# Mutating a minibinder against a bacterial glutathione binding-like protein

Target sequence: VFKDRAMGKFKYVDSQLAGKDYLMGKQFTVADGYLFVMLAWADRMKFDLSGLSNLKAYQARIAARPGVQAALKMEGLLAA

Starting binder: SPAERDFAELARLESRSRAARSKRERAEAVEEIKTYKERKLSRMRRQVSDPRAKRILQILIELARDIAEIFAS

Predicted complex (target, then binder):
Amino acid sequence: VFKDRAMGKFKYVDSQLAGKDYLMGKQFTVADGYLFVMLAWADRMKFDLSGLSNLKAYQARIAARPGVQAALKMEGLLAA
Amino acid sequence: SPAERDFAELARLESRSRAARSKRERAEAVEEIKTYKERKLSRMRRQVSDPRAKRILQILIELARDIAEIFAS
Repeated sequence: VFKDRAMGKFKYVDSQLAGKDYLMGKQFTVADGYLFVMLAWADRMKFDLSGLSNLKAYQARIAARPGVQAALKMEGLLAA
Repeated sequence: SPAERDFAELARLESRSRAARSKRERAEAVEEIKTYKERKLSRMRRQVSDPRAKRILQILIELARDIAEIFAS
């Protein structure tokens, strides 16, 4: 039940990312940080997000930010 | 940036949640993260004036609740 609700919301977010770099447009905001963590949780819970191409591209874009990489590395969440 | 510094705090909380050894400890860590996210996203939602931005943030708040419930169960 919760998994189906979450998947529907991921589909909505995917549609809203079409043509945008970040959720609010051109700026990385706290909203992007939270979504990135929720995507990491979804991956651990084996959500199938493979069809959500905007969301997958977004995830890679956030992961590439130096500040995000530094934080993940410091906490042991990113392999060196 | 302030957003990346806030993410560093979230990453620390996520790391602690992964280190939790019991179901109770995991649920406590998840609730802390969920509360933090909802407070931050809710504040941002009140501060933005664009109705589309408000809707996106509301969906994220609801998504965070759904995910946290799955993770804690």

Every structure and binding outcome here is a computed prediction, and none comes from an experiment.

## Step 1: A3G/E14K/L41K

Binder A3 rests on target F28 and T29, and binder L41 on target A31 and Y34. Binder E14 hydrogen-bonds to target W41 and forms a salt bridge with R44. Think of this triple mutation as a large downgrade to predicted binding.

The model cannot place the mutant reliably, so its contacts are unknown. Lysine may be repelled by target R44 where glutamate was attracted, though either other mutation could contribute. The starting design stays.

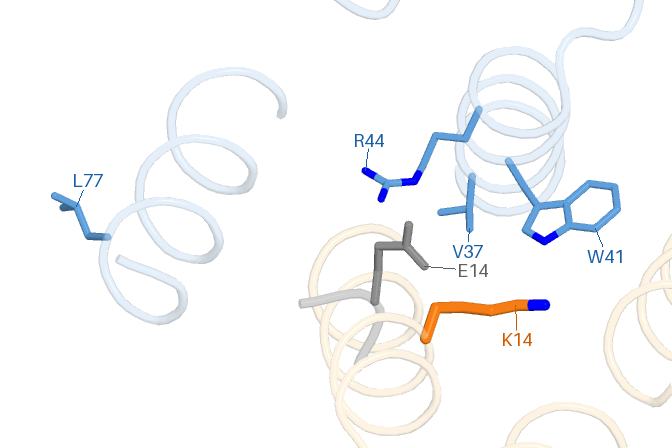
E14K with target V37, W41, R44 and L77, showing the old side chain in gray, the new one in orange and the target in blue. Dashes in these pictures mark polar contacts in a single prediction; only those that persist from model to model count as bonds in the text.

## Step 2: M44L/D66Q

Binder M44 lies against target M24 and T29, while binder D66 touches target A6 and pairs with the charge of K9. Introducing M44L/D66Q is predicted to leave binding essentially intact.

L44 only grazes the target. Q66 meets target R5 and hydrogen-bonds to K9, perhaps compensating for the lost salt bridge. Neither mutation is kept.

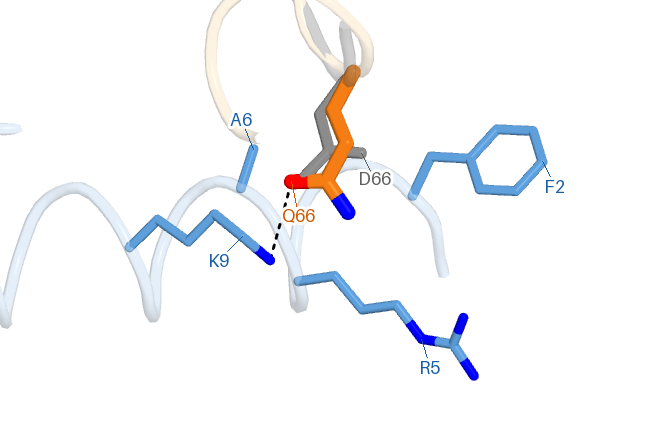
D66Q with target F2, R5, A6 and K9.

## Step 3: K37A/I59T

Binder K37 contacts target Y34, and binder I59 contacts target K9 and Y12. Following K37A/I59T, the target is expected to be bound better than by the starting design.

Both smaller residues keep the same partners, so the contacts offer little explanation. Threonine may suit the polar ends of target K9 and Y12, and alanine may relieve crowding at Y34. This becomes the best design so far.

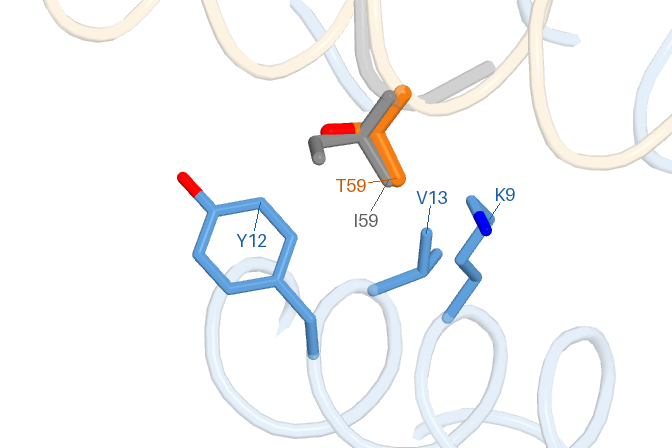
I59T with target K9, Y12 and V13.

## Step 4: L41A/E69P/I70L

Binder L41 now touches target V30 and Y34. Binder E69 meets target F2, and binder I70 sits among target F2, K3, M45 and F47. Predicted binding after these mutations remains comparable.

L70 preserves the same hydrophobic packing, while A41 and P69 make no lasting contact, suggesting that the original contacts at those two positions matter little. The mutations are set aside.

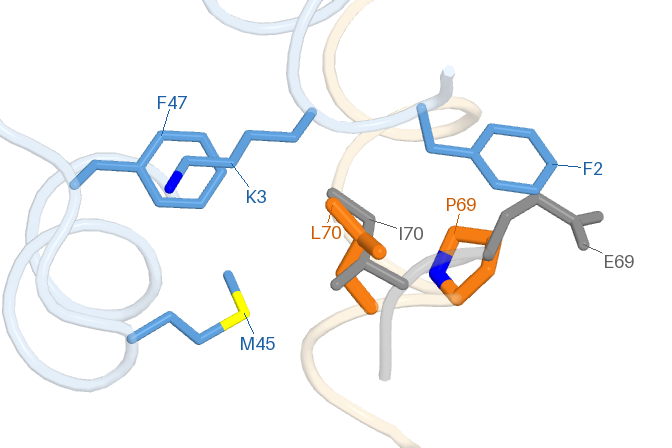
I70L and E69P with target F2, K3, M45 and F47.

## Step 5: E4L/F7Y

Binder E4 touches target F28 and G67 and forms a salt bridge with R65. Binder F7 fills a pocket of target G33, F36, V68, A71 and L72. With E4L/F7Y, modelled binding worsens.

L4 retains only target G67, and Y7 trades target L72 for V37. The lost charge pair, a hydroxyl in a nonpolar pocket, or both could be responsible. The step 3 design stays.

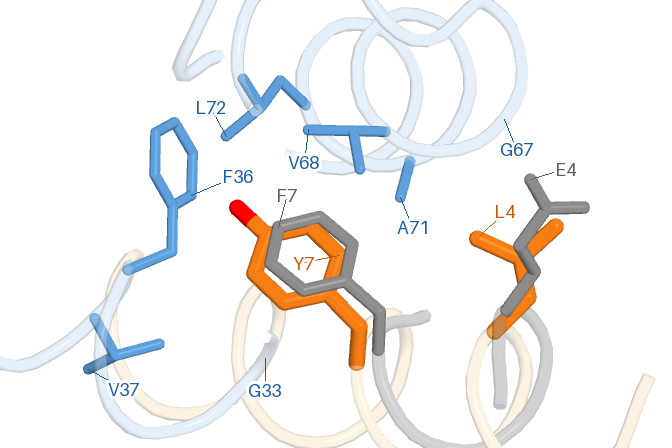
F7Y and E4L with target G33, F36, V37, G67, V68, A71 and L72.

## Step 6: E14D/K34E/M44V

Binder E14 engages target W41, R44 and L77, binder K34 brushes target Y34, and binder M44 covers target M24 and T29. Think of these mutations as a downgrade to predicted binding, and they are dropped.

D14 keeps the hydrogen bond and salt bridge but trades target L77 for V37. E34 remains marginal, and V44 loses both of methionine's partners. Shorter side chains may fit less snugly even when the polar bonds survive.

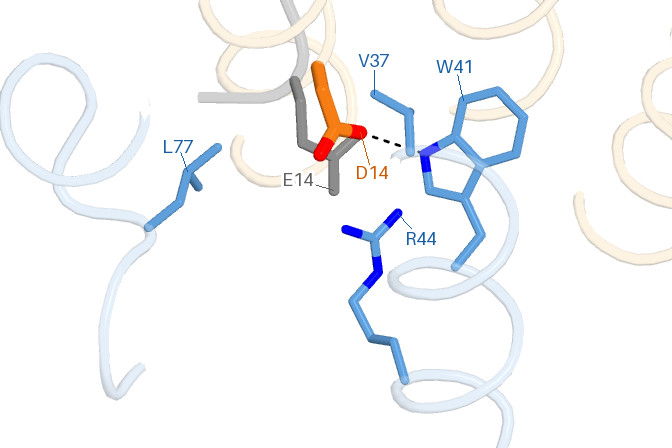
E14D with target V37, W41, R44 and L77.

## Step 7: A11V/F71Y

Binder A11 touches target A71, and binder F71 lies against target W41, R44 and M45. Introducing A11V/F71Y is expected to lower binding, so the pair is not kept.

Y71 hydrogen-bonds to target R44, and V11 reaches further, to target L72 and E75. Meanwhile, binder S15 loses its hydrogen bond to the target E75 backbone. The bulkier valine may nudge the first helix out of place.

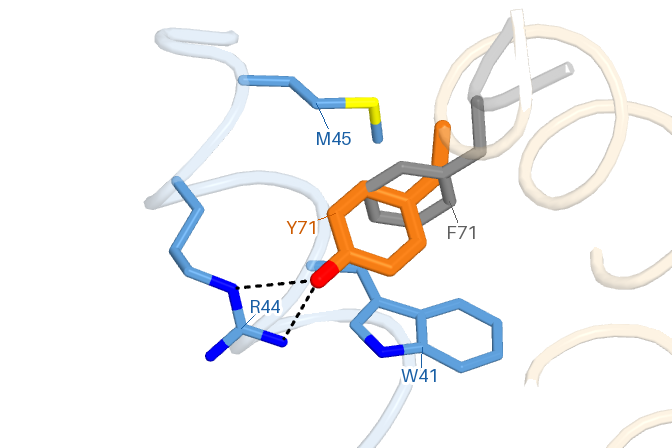
F71Y with target W41, R44 and M45.

## Step 8: A37N/L41I/M44N

Binder A37 and L41 share target Y34, with L41 also touching target V30, and binder M44 meets target M24 and T29. Following these mutations, the target is predicted to be bound less well than by the best design so far.

N37 keeps its partner and I41 adds target A31, but N44 retains only glancing contact. Two polar amides may be poorly suited to this largely hydrophobic surface. All three are discarded.

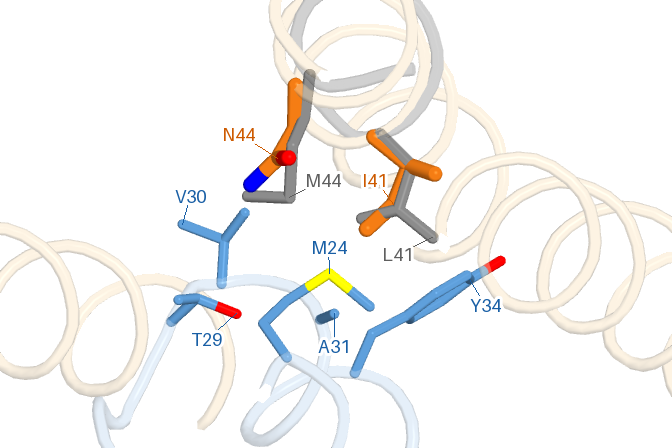
L41I and M44N with target M24, T29, V30, A31 and Y34.

## Step 9: R26M/F71I

Binder R26 sits near the like charge of target R44, and the binder's F71 ring spans target W41, R44 and M45. Computed binding after R26M/F71I deteriorates.

M26 removes the charge conflict, but I71 hardly reaches even target M45. Losing the broad aromatic contact probably outweighs any electrostatic relief. The step 3 design stays.

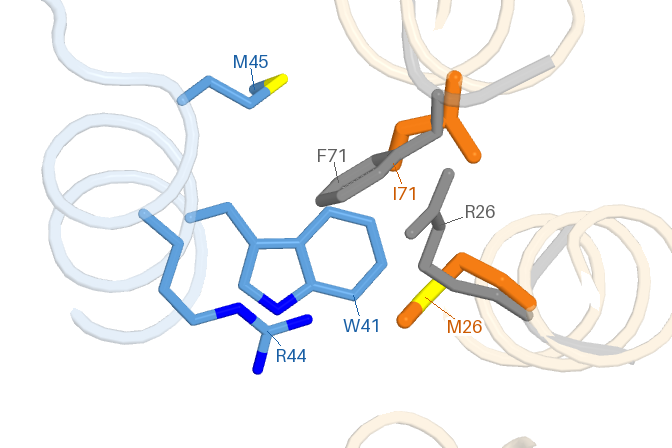
F71I and R26M with target W41, R44 and M45.

## Step 10: Y36F/A53D/F71Y

Binder Y36 has no persistent partner, binder A53 touches target M24, and binder F71 meets target W41, R44 and M45. With this combination, predicted binding improves, giving a new best design so far.

F36 stays off the interface and D53 still touches target M24. Y71 preserves the ring's packing and hydrogen-bonds to target R44. That bond is a plausible contributor, but it also formed in step 7, so F71Y cannot take sole credit.

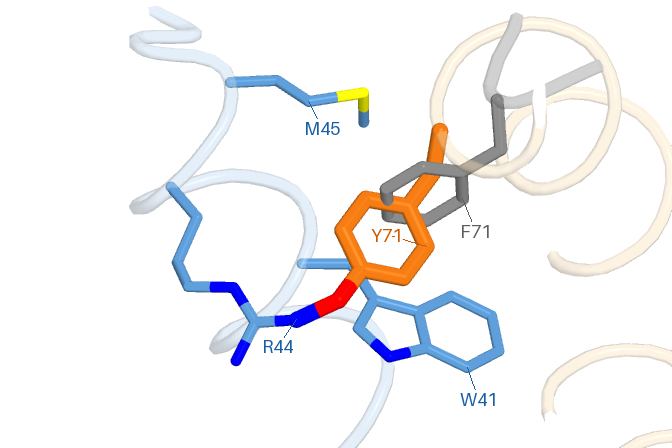
F71Y with target W41, R44 and M45.

## Step 11: R52H/L60Y/E62L

Binder R52 grazes target Q16, binder L60 nestles among target L23, A31, L35 and M38, and binder E62 touches target K9. Think of these mutations as a large downgrade to modelled binding.

H52 hydrogen-bonds to target Q16, and Y60 to the backbone of target A31 and L35. Even so, tyrosine may be too large and polar for this pocket, and L62 removes a negative charge beside target K9. The step 10 design stays.

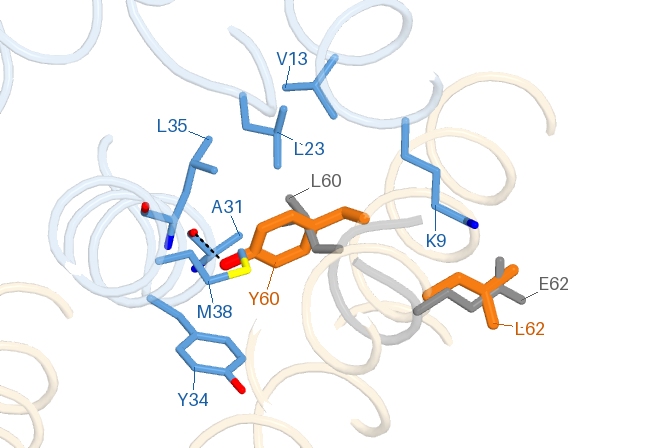
L60Y and E62L with target K9, V13, L23, A31, Y34, L35 and M38.

## Step 12: D6Y/F7S

Binder D6 leans on target V30, and binder F7 occupies the pocket around target F36, V68 and L72. Introducing D6Y/F7S is predicted to lower binding sharply.

Y6 still meets target V30, but S7 only skims target F28, V68 and A71. Emptying the hydrophobic pocket is the likeliest cause. Neither mutation is kept.

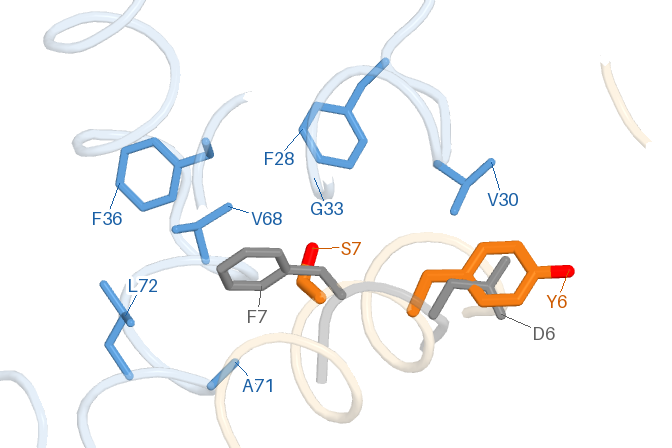
F7S and D6Y with target F28, V30, G33, F36, V68, A71 and L72.

## Step 13: R18V/I67L

Binder R18 touches target L77 and crowds the positive charge of R44. Binder I67 contacts target F10, M38, W41 and M45. Following R18V/I67L, the target is expected to be bound better, making this the best design so far.

V18 keeps target L77 without the charge conflict, while L67 extends its packing to target A6 and F47. Less repulsion, a better filled pocket or both could explain the gain.

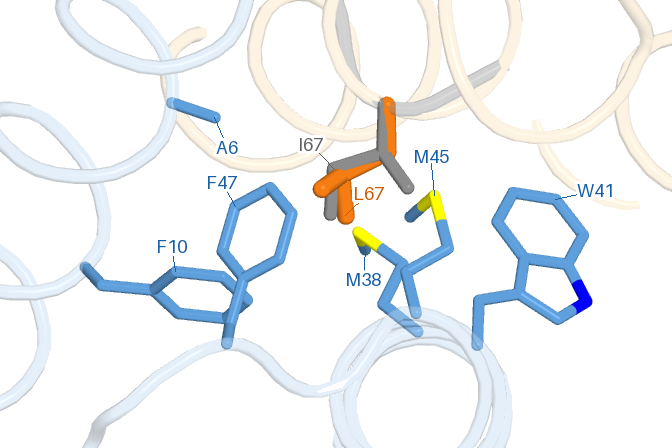
I67L with target A6, F10, M38, W41, M45 and F47.

## Step 14: A11L/M44L/E69V

Binder A11 meets target A71, binder M44 meets target M24 and T29, and binder E69 meets target F2. Predicted binding after these mutations deteriorates, and they are dropped.

V69 keeps its partner. L44 loses target M24, though M44L was tolerated in step 2. L11 adds target L72 and L77, while binder F7 loses target L72 and binder E4 loses target F28 and G67. As in step 7, bulk at position 11 may displace the helix.

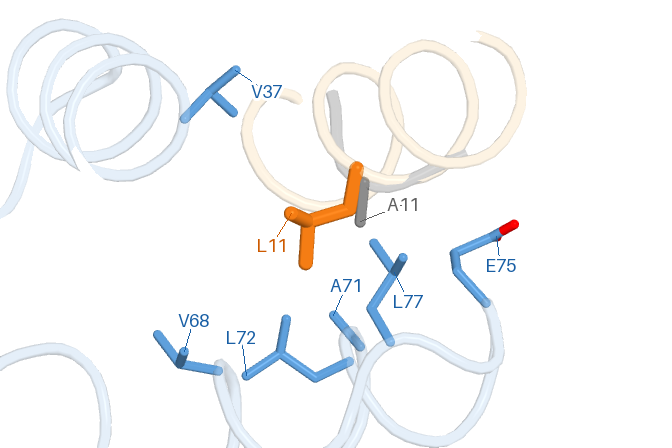
A11L with target V37, V68, A71, L72, E75 and L77.

## Step 15: A8L/L10K/D66N

Binder A8 brushes target A71, binder L10 rests on target G33, and binder D66 now forms salt bridges with target R5 and K9. With these mutations, computed binding worsens greatly.

L8 gains packing against target A71 and M74, but K10 brings a charge against target G33, Y34 and V37, and N66 loses both salt bridges. Since an uncharged residue at 66 was tolerated in step 2, the lysine is the stronger suspect. The step 13 design stays.

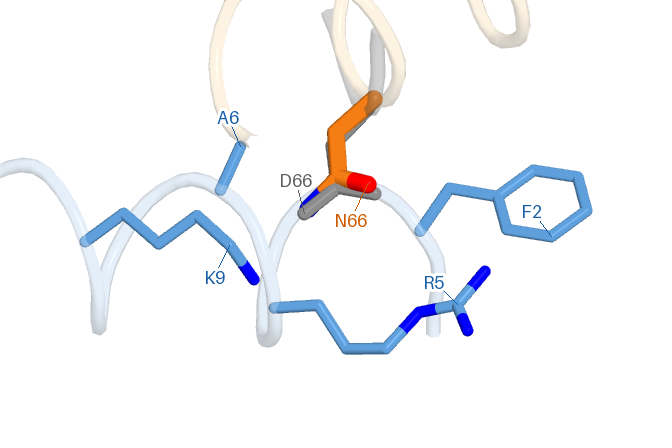
D66N with target F2, R5, A6 and K9.

## Step 16: A11S/V48E

Binder A11 touches target A71, and binder V48, in a loop, grazes target M24. Think of A11S/V48E as neutral for predicted binding.

S11 meets target A71 and E75, and E48 has no lasting partner. Serine is probably small enough to fit where valine and leucine seemed to crowd. The pair is not kept.

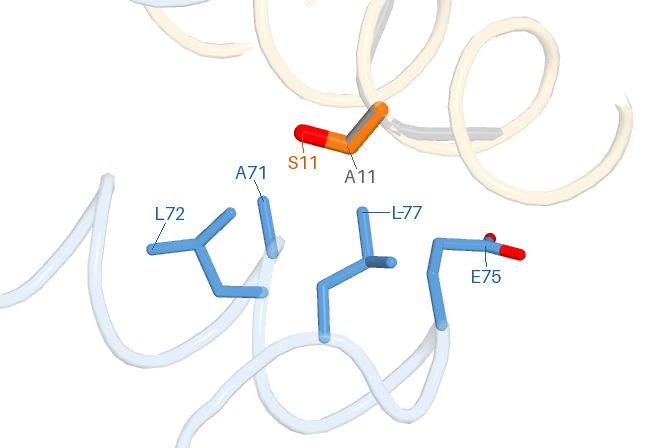
A11S with target A71, L72, E75 and L77.

## What this target wants

The best design overall comes from step 13. It carries R18V, Y36F, K37A, A53D, I59T, I67L and F71Y, and is predicted to bind far better than the starting design.

Final binder: SPAERDFAELARLESRSVAARSKRERAEAVEEIKTFAERKLSRMRRQVSDPRDKRILQTLIELARDLAEIYAS

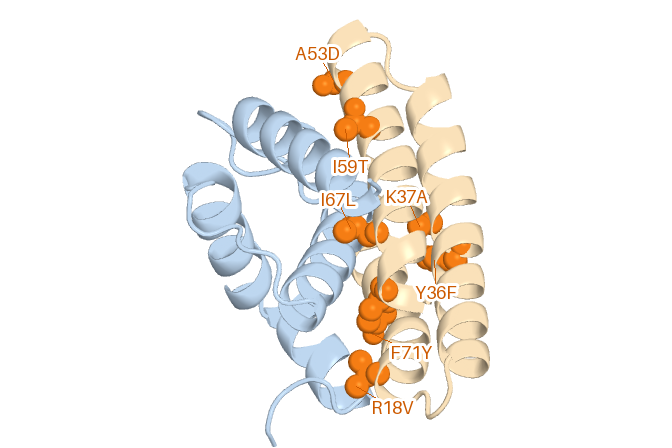
The final complex, with the target in pale blue, the binder in pale orange and side chains that differ from the start as orange spheres.

Mutations came in groups, so individual preferences are inferred. The predictions favor well-fitted hydrophobic anchors on the binder: phenylalanine at 7 beside target F36 and V68, leucine at 60 beside target L23 and L35, and leucines at 63 and 67 against target F10 and M38. Binder position 70 accepts isoleucine or leucine, and 71 favors an aromatic ring against target W41 and M45.

Around these anchors, the predictions favor glutamates at binder 4 and 14, facing target R65 and R44, and an uncharged residue at 18. Binder 66 suits aspartate or glutamine near target K9, and 11, 37 and 59 suit small side chains. They disfavor positive charge at binder 10 or 14, bulk at 11 or 60, and short or polar replacements at 7 and 44, even when a mutant gains contacts elsewhere.